# Single changes in a nanobody against an actinomycete DUF1877 protein

The target was a DUF1877 family protein from Actinomycetes, possibly a single domain of it, and the binder was a 115-residue nanobody (VHH).

Target sequence: MIGEYVRVTPEVMQRAIADPAWARNYIDELQDAEDESDGPTAVLVEEAKRRLFSTYKVWNIIGYLLERAKCPVDVVFGEEEFAGDDWGYGPPLLLPPDRVRLAAGVLRGYKYEDLAAGVTDADLHAADVYPIPEPSEANHQVLWAQHWFQPLVEFFAAAADDGDAVIAWIS

Starting nanobody: QVQLVESGGGLVQAGGSLRLSCAASGFRVYRYSIYWYRQAPGKEREWVAAISKFGRGTEYADSVKGRFTISRDNAKNTVYLQMNSLKPEDTAVYYCYVKGPDDYWGQGTQVTVSA

Here is the predicted structure of the unmutated complex.
């Protein structure tokens, strides 16, 4: 299960709400371009790099930490329904530009060490947090997830600066 | 604010059926593993059933396996416990439970099974 994000202009957000199938195809084109790094046009590759972000497998760990901190925005899953179809592990959800700005401001105020203080693999297991570590990975999950936190903060900051919305899903 | 509200309990004859509901607010039920527990008078609270997040599966205590079925309706944000072939020993207060960083319990619903 992979945490996925795309930041979109308000115009693209409105098109996505009106036509979710179009939004799915738009995102597929960006993801295809990102995967091919030197694809048909350098412009599409650079747009994909700017707009796409992934928390990889650590989305649930980050979500647990943000919930523990009482984060007022659902950064990991998004908030508003706009598509009926499942994009992997549930339908995609939307954060409109005002929610993205609030999330960016709140995330900037967190230090990962404060979010993670006192959290053990046992706490994550008790809350059924994905992924389940192998025994040899014990007490490394929170440290592993740290690698995505600052990039996530930067992603939201950039989206907020441009007045973008964000679409989030689990693939 | 996270809230869990159980309903559907009552008095039923042995061999009968009941369906319990756990209506959730403040979170989406498909994002969390959700548990049914029960507590009979004078006994400790015991686990009954679980439904894993994202449709990954269900688990049951041996004492209820084959008689009870847990399910989820994501559109209604509700988890169900279908209880068939009820026995007097199933008499208890039934609670739904979710664990994130904090523990969240419902208020409970009474199930009474008469012989």
């Amino acid at each position: 299960m992979i945490g996925e994000y795309v930041r979109v202009t308000p115009e693209v957000m409105q098109r996505a709400i009106a036509d979710p199938a179009w939004a799915r195809n738009y995102i597929d084109e960006l993801q295809d371009a990102e995967d091919e790094s030197d694809g048909p046009t350098a412009v599409l590759v650079e747009e994909a790099k700017r707009r796409l972000f992934s928390t990889y497998k650590v989305w649930n760990i980050i979500g647990y930490l943000l919930e523990r901190a009482k984060c007022p925005v659902d950064v990991v899953f998004g908030e508003e329904e706009f598509a009926g179809d499942d994009w992997g592990y549930g339908p995609p959800l939307l954060l409109p530009p005002d929610r993205v700005r609030l999330a960016a401001g709140v995330l900037r105020g967190y230090k990962y060490e404060d979010l993670a203080a006192g959290v053990t693999d046992a706490d994550l297991h008790a809350a059924d947090v994905y992924p389940i570590p192998e025994p040899s990975e014990a007490n490394h999950q929170v440290l592993w997830a740290q690698h995505w936190f600052q990039p996530l903060v930067e992603f939201f900051a950039a989206a907020a600066d441009d007045g973008d919305a964000v679409i989030a899903w689990i693939s | 604010q996270v809230q869990l509200v159980e309903s559907g309990g009552g008095l039923v004859q042995a061999g009968g059926s009941l369906r319990l509901s756990c209506a959730a607010s403040g979170f989406r039920v498909y994002r969390y593993s959700i548990y049914w527990y029960r507590q009979a008078p004078g006994k400790e609270r015991e686990w009954v059933a679980a439904i894993s997040k994202f449709g990954r599966g269900t688990e049951y205590a041996d004492s209820v396996k084959g008689r009870f079925t847990i399910s989820r309706d994501n559109a209604k944000n509700t988890v169900y416990l279908q209880m068939n072939s009820l026995k007097p020993e199933d008499t208890a207060v039934y609670y739904c439970y979710v664990k994130g960083p904090d523990d969240y319990w419902g208020q409970g619903t009474q199930v009474t099974v008469s012989a």

Residues were numbered sequentially along each chain, without an antibody scheme. The site on the target combined helical residues, including W59, N60, Y64, E67, R68, A126 and A127, with strand residue L93 and loop residues such as M1, K70, D74, F77, E79, E81, Y89 and D128.

All structures and changes in binding were computational predictions, and none was checked by experiment. Each mutant carried one change to the baseline, the best design at that point, and was compared with it.

## 1. S52R

S52R, in CDR2, was predicted to stabilize the complex greatly. The serine had made no steady contact, whereas the arginine formed a salt bridge with target D128, a residue already engaged by binder S33 and K53. A long, positive side chain reaching this carboxylate probably outweighed the loss of a hydrogen bond from binder R28 to the target E79 backbone. This mutant became the baseline.

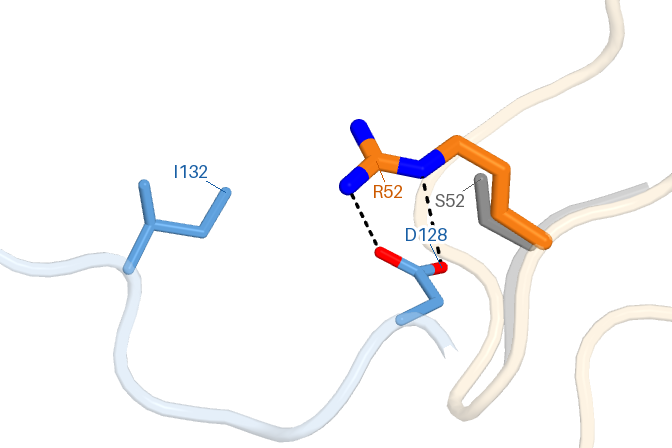
S52R is shown near target D128 and I132, with the old side chain in gray, the new one in orange and target residues in blue. In every panel, a dashed line is a polar contact in that particular model; the discussion ignores those that don't recur across predictions.

## 2. G100L

Predicted binding was reduced by G100L in CDR3. The glycine had only grazed target Y64 and A127, and the leucine added just a faint contact with E67. Binder Y30 gained packing against target G90, but the extra bulk may have suited the CDR3 loop poorly. Glycine was retained.

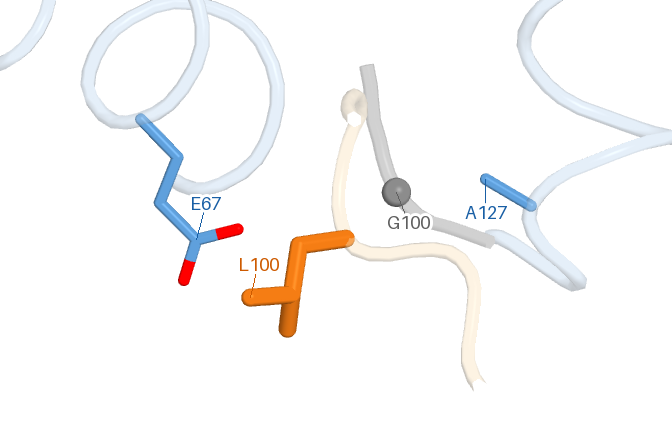
G100L is shown with target E67 and A127.

## 3. R56V

R56V, in CDR2, was predicted to be neutral. The arginine had packed against target M1, which the shorter valine hardly reached, suggesting that this contact contributed little. The baseline kept R56.

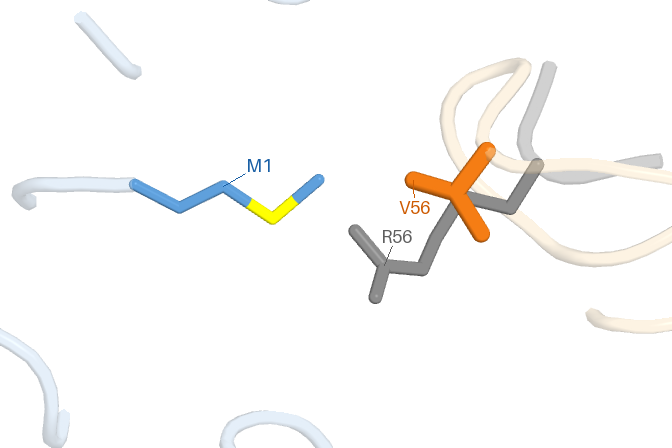
R56V is shown beside target M1.

## 4. G100Y

The predicted effect of G100Y was strongly negative. Tyrosine packed against target E67, replacing the glycine's light contacts with Y64 and A127. Since leucine had also been unfavorable, the position may have had little room or needed a backbone shape most accessible to glycine. The change was discarded.

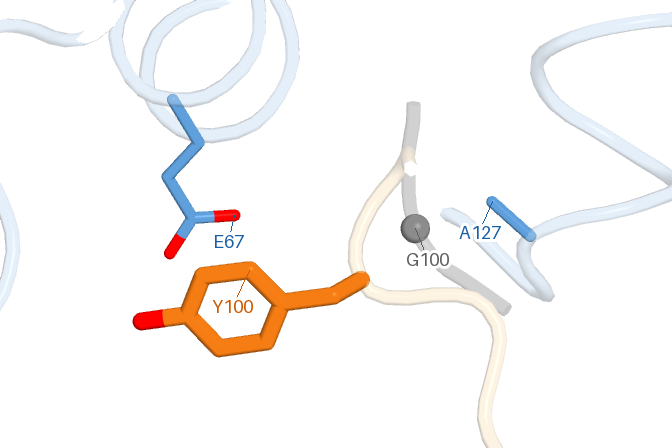
G100Y is shown with target E67 and A127.

## 5. F54L

Predicted binding was essentially unchanged with F54L in CDR2. In the baseline, the phenylalanine packed against target M1, W59 and F77. Leucine kept M1 and W59 and exchanged F77 for Y89, while binder Y30 gained packing on target G90. This hydrophobic patch apparently did not require an aromatic partner, but with no advantage to leucine, F54 stayed.

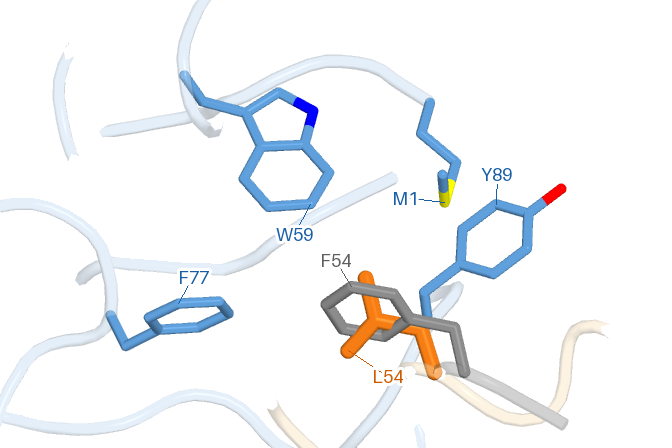
F54L is shown among target M1, W59, F77 and Y89.

## 6. Y104F

Y104F, in CDR3, was predicted to be harmless. The tyrosine had only brushed target K70, and the phenylalanine had no steady target contact. The hydroxyl at this peripheral position therefore seemed dispensable. The baseline was left as it was.

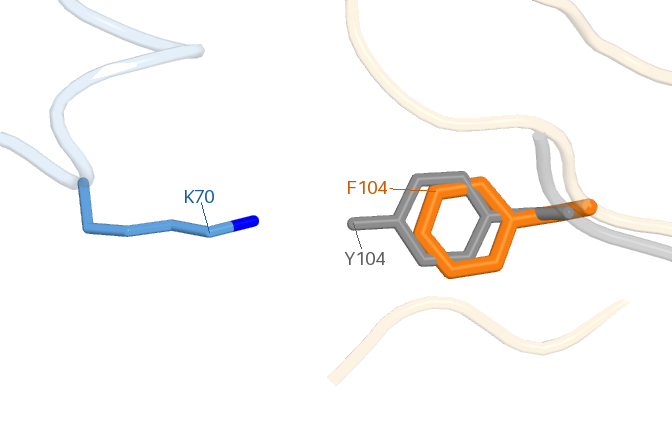
Y104F is shown near target K70.

## 7. K99A

K99A, in CDR3, was predicted to destabilize the complex severely. The lysine had packed against target A126 and A127, and alanine scarcely reached either. Lysine's long hydrocarbon stem can cover small nonpolar residues, and losing that cover was a plausible cause, although the charge was removed too. K99 was kept.

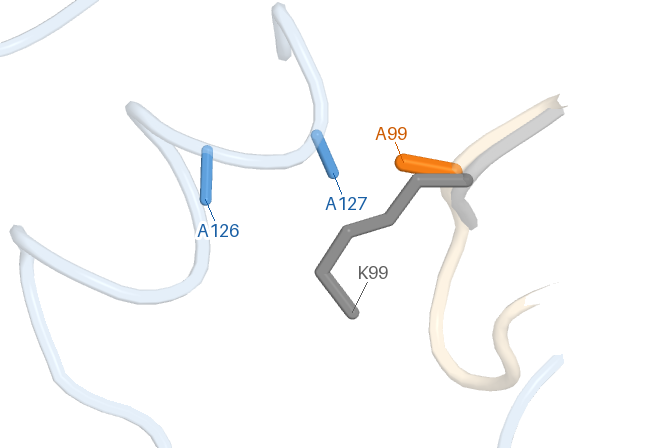
K99A is shown with target A126 and A127.

## 8. F54I

F54I was predicted to be highly deleterious. No reliable binding arrangement emerged, so there were no new contacts to compare with the phenylalanine's packing on target M1, W59 and F77. Because leucine had been tolerated, shape was a likelier cause than hydrophobicity: isoleucine branches closer to the backbone and may have fitted the loop or patch poorly. The change was rejected.

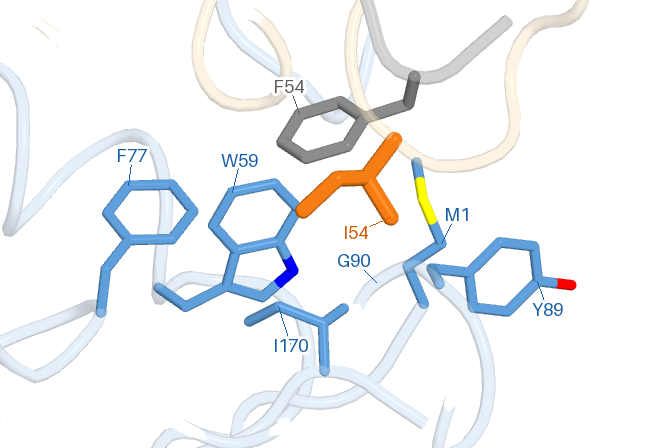
F54I is shown with target M1, W59, F77, Y89, G90 and I170.

## 9. P101H

Predicted binding was sharply reduced by P101H in CDR3. The proline had rested against Y64, E67 and R68 on a target helix, whereas the mutant could not be placed on the target with confidence. Histidine is larger, more polar and less constraining to the backbone, and any of these differences could have mattered. Proline remained.

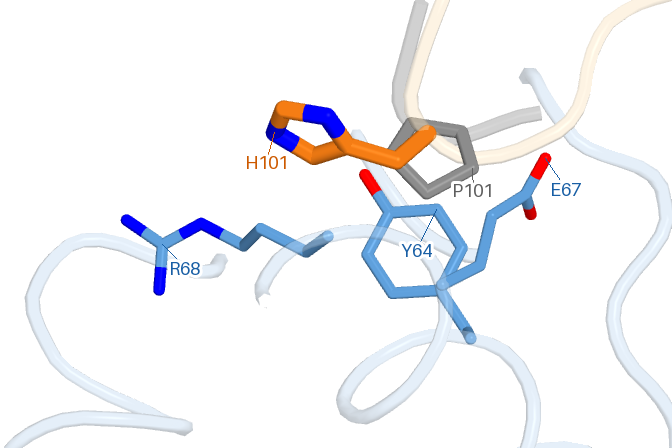
P101H is shown with target Y64, E67 and R68.

## 10. R31Y

R31Y, in CDR1, was predicted to be beneficial. The arginine had formed a salt bridge with target D74 and packed on F77. Tyrosine gave up the bridge, kept F77 and added L93. Binder R28 also regained its hydrogen bond to the target E79 backbone, and binder Y30 packed on target G90. An uncharged residue may have let CDR1 settle better on this partly nonpolar surface. The mutant became the baseline, carrying S52R/R31Y.

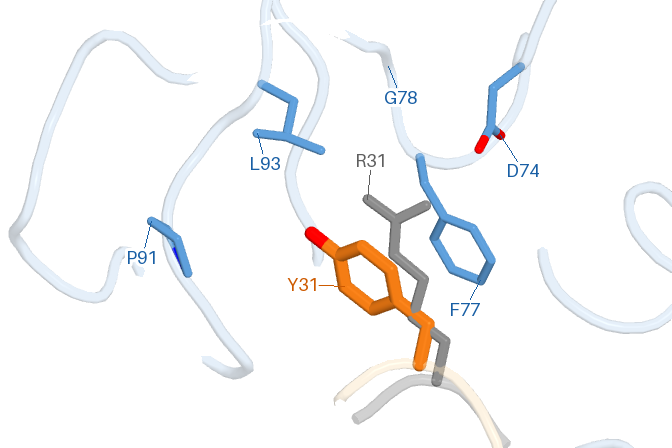
R31Y is shown with target D74, F77, G78, P91 and L93.

## 11. Y31Q

Y31Q was predicted to be helpful. Glutamine kept the packing on target F77 but lost L93, while binder Y32 gained contact with target F77 and binder R56 with target Y130. The tyrosine ring was thus not required, and a slimmer uncharged residue may have allowed its neighbors to fit more closely. This mutant, S52R/R31Q relative to the start, became the baseline.

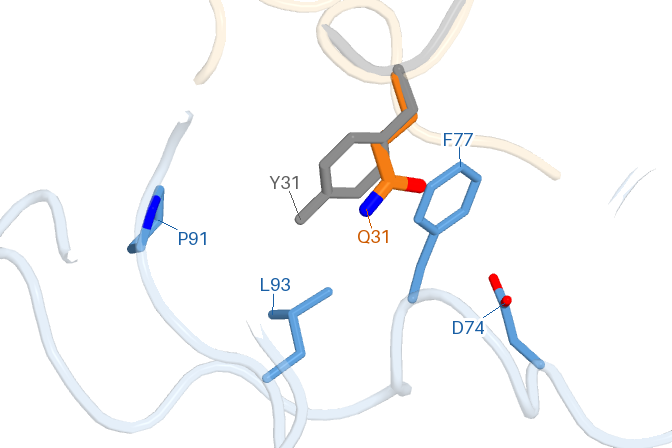
Y31Q is shown with target D74, F77, P91 and L93.

## 12. P101G

P101G was predicted to be very harmful. A backbone hydrogen bond to target E67 replaced the proline's packing on Y64, E67 and R68. The nanobody shifted on the target, and binder F54 and R56 lost their contacts with target I170 and Y130, respectively. Together with P101H, this suggested that the compact, rigid ring helped to position the binder. P101 was retained.

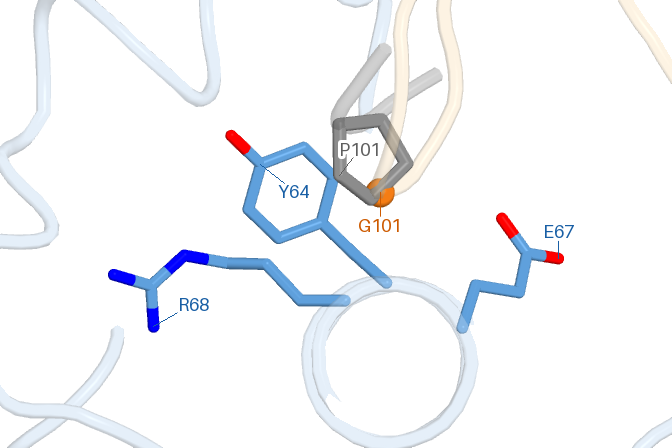
P101G is shown with target Y64, E67 and R68.

## 13. S33L

The predicted effect of S33L, in CDR1, was negative. Leucine still packed on target D128 but could not supply the serine's hydrogen bond. Binder K53 exchanged packing on D128 for a salt bridge, and binder Y30 moved from target Y89 and G90 to P91. The extra salt bridge evidently did not compensate, perhaps because a nonpolar group now sat against the carboxylate. Serine was kept.

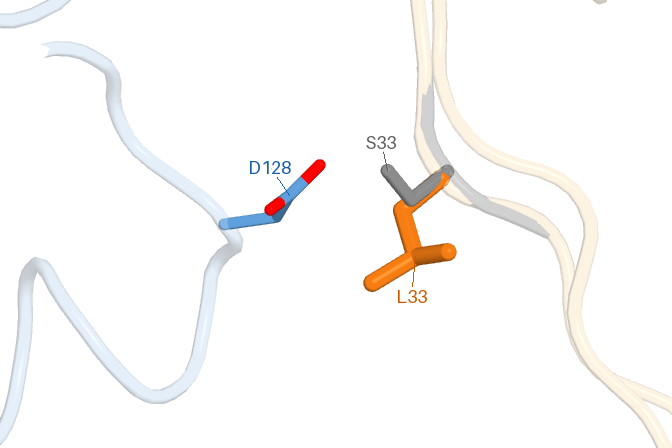
S33L is shown beside target D128.

## 14. R52G

R52G was predicted to destabilize the complex markedly. The salt bridge to target D128 disappeared, and glycine made no steady contact. Binder R28 also lost its hydrogen bond to the target E79 backbone and its packing on L93, while binder Y30 lost target Y89 and gained P91. The loss of the charge pair, perhaps with added loop flexibility, appeared to disturb CDR1 as well. R52 stayed.

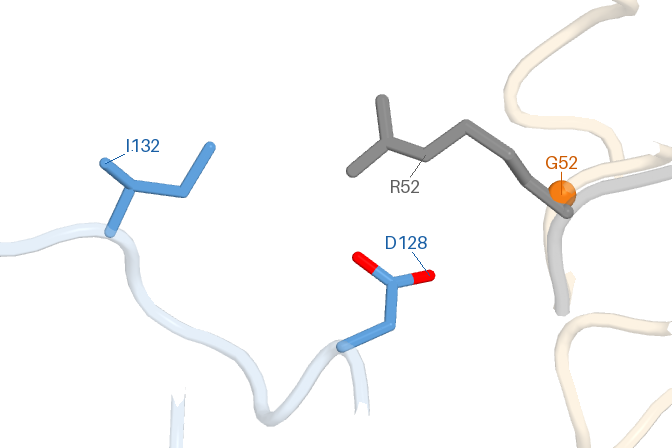
R52G is shown with target D128 and I132.

## 15. R52Y

Predicted binding was reduced with R52Y. Tyrosine made only glancing contact with target D128 in place of the salt bridge, and binder R56 lost its packing on target Y130. With serine, glycine and tyrosine all predicted to be inferior to arginine, bulk alone seemed insufficient and a far-reaching positive charge important. The baseline was unchanged.

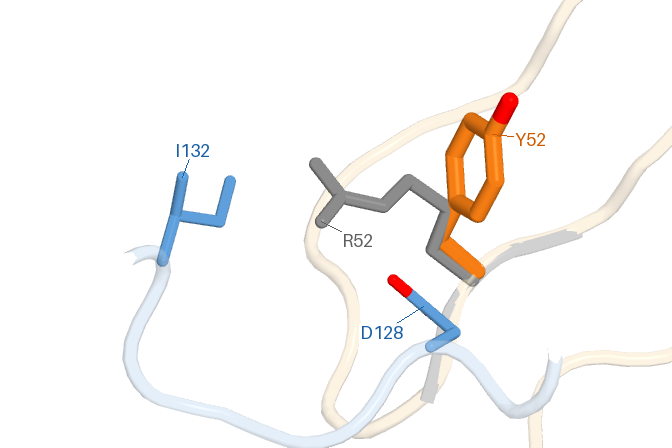
R52Y is shown with target D128 and I132.

## Final design and target preferences

The best design was mutant 11, carrying R31Q/S52R. Its predicted binding was greatly improved over the start, and its interface was modelled with confidence.

Final nanobody: QVQLVESGGGLVQAGGSLRLSCAASGFRVYQYSIYWYRQAPGKEREWVAAIRKFGRGTEYADSVKGRFTISRDNAKNTVYLQMNSLKPEDTAVYYCYVKGPDDYWGQGTQVTVSA

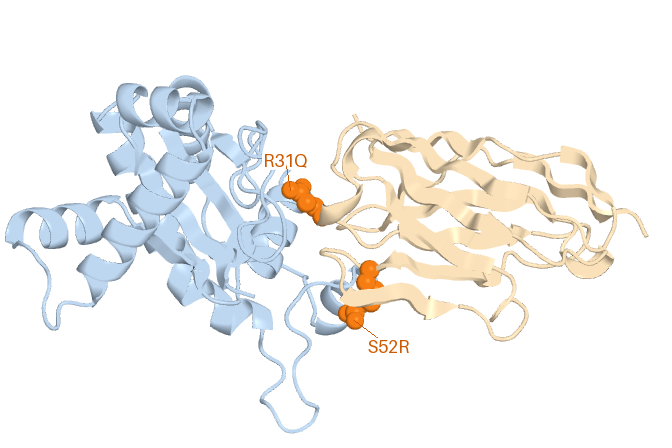
The final complex is shown with the target in pale blue, the binder in pale orange and the side chains that differ from the start as orange spheres.

The predictions favored surrounding target D128 with polar partners: arginine at binder position 52 for a salt bridge and a small hydrogen-bonding serine at 33. Binder K53 also hydrogen-bonded to the D128 backbone and to target N60. At binder position 54, phenylalanine or leucine suited the hydrophobic patch around target M1 and W59. At position 31, beside target F77, uncharged residues were preferred, glutamine most of all.

In CDR3, the predictions favored the long K99 side chain over target A126 and A127, glycine at 100, and proline at 101 against the helix bearing target Y64, E67 and R68. Binder R28 and D102 formed salt bridges with target E81 and K70, respectively, but were never varied. Positions 56 and 104 tolerated the changes tried.

The predictions argued against bulk at binder position 100, replacing P101, shortening K99, isoleucine at 54, and removing the charge or hydrogen bond directed at target D128.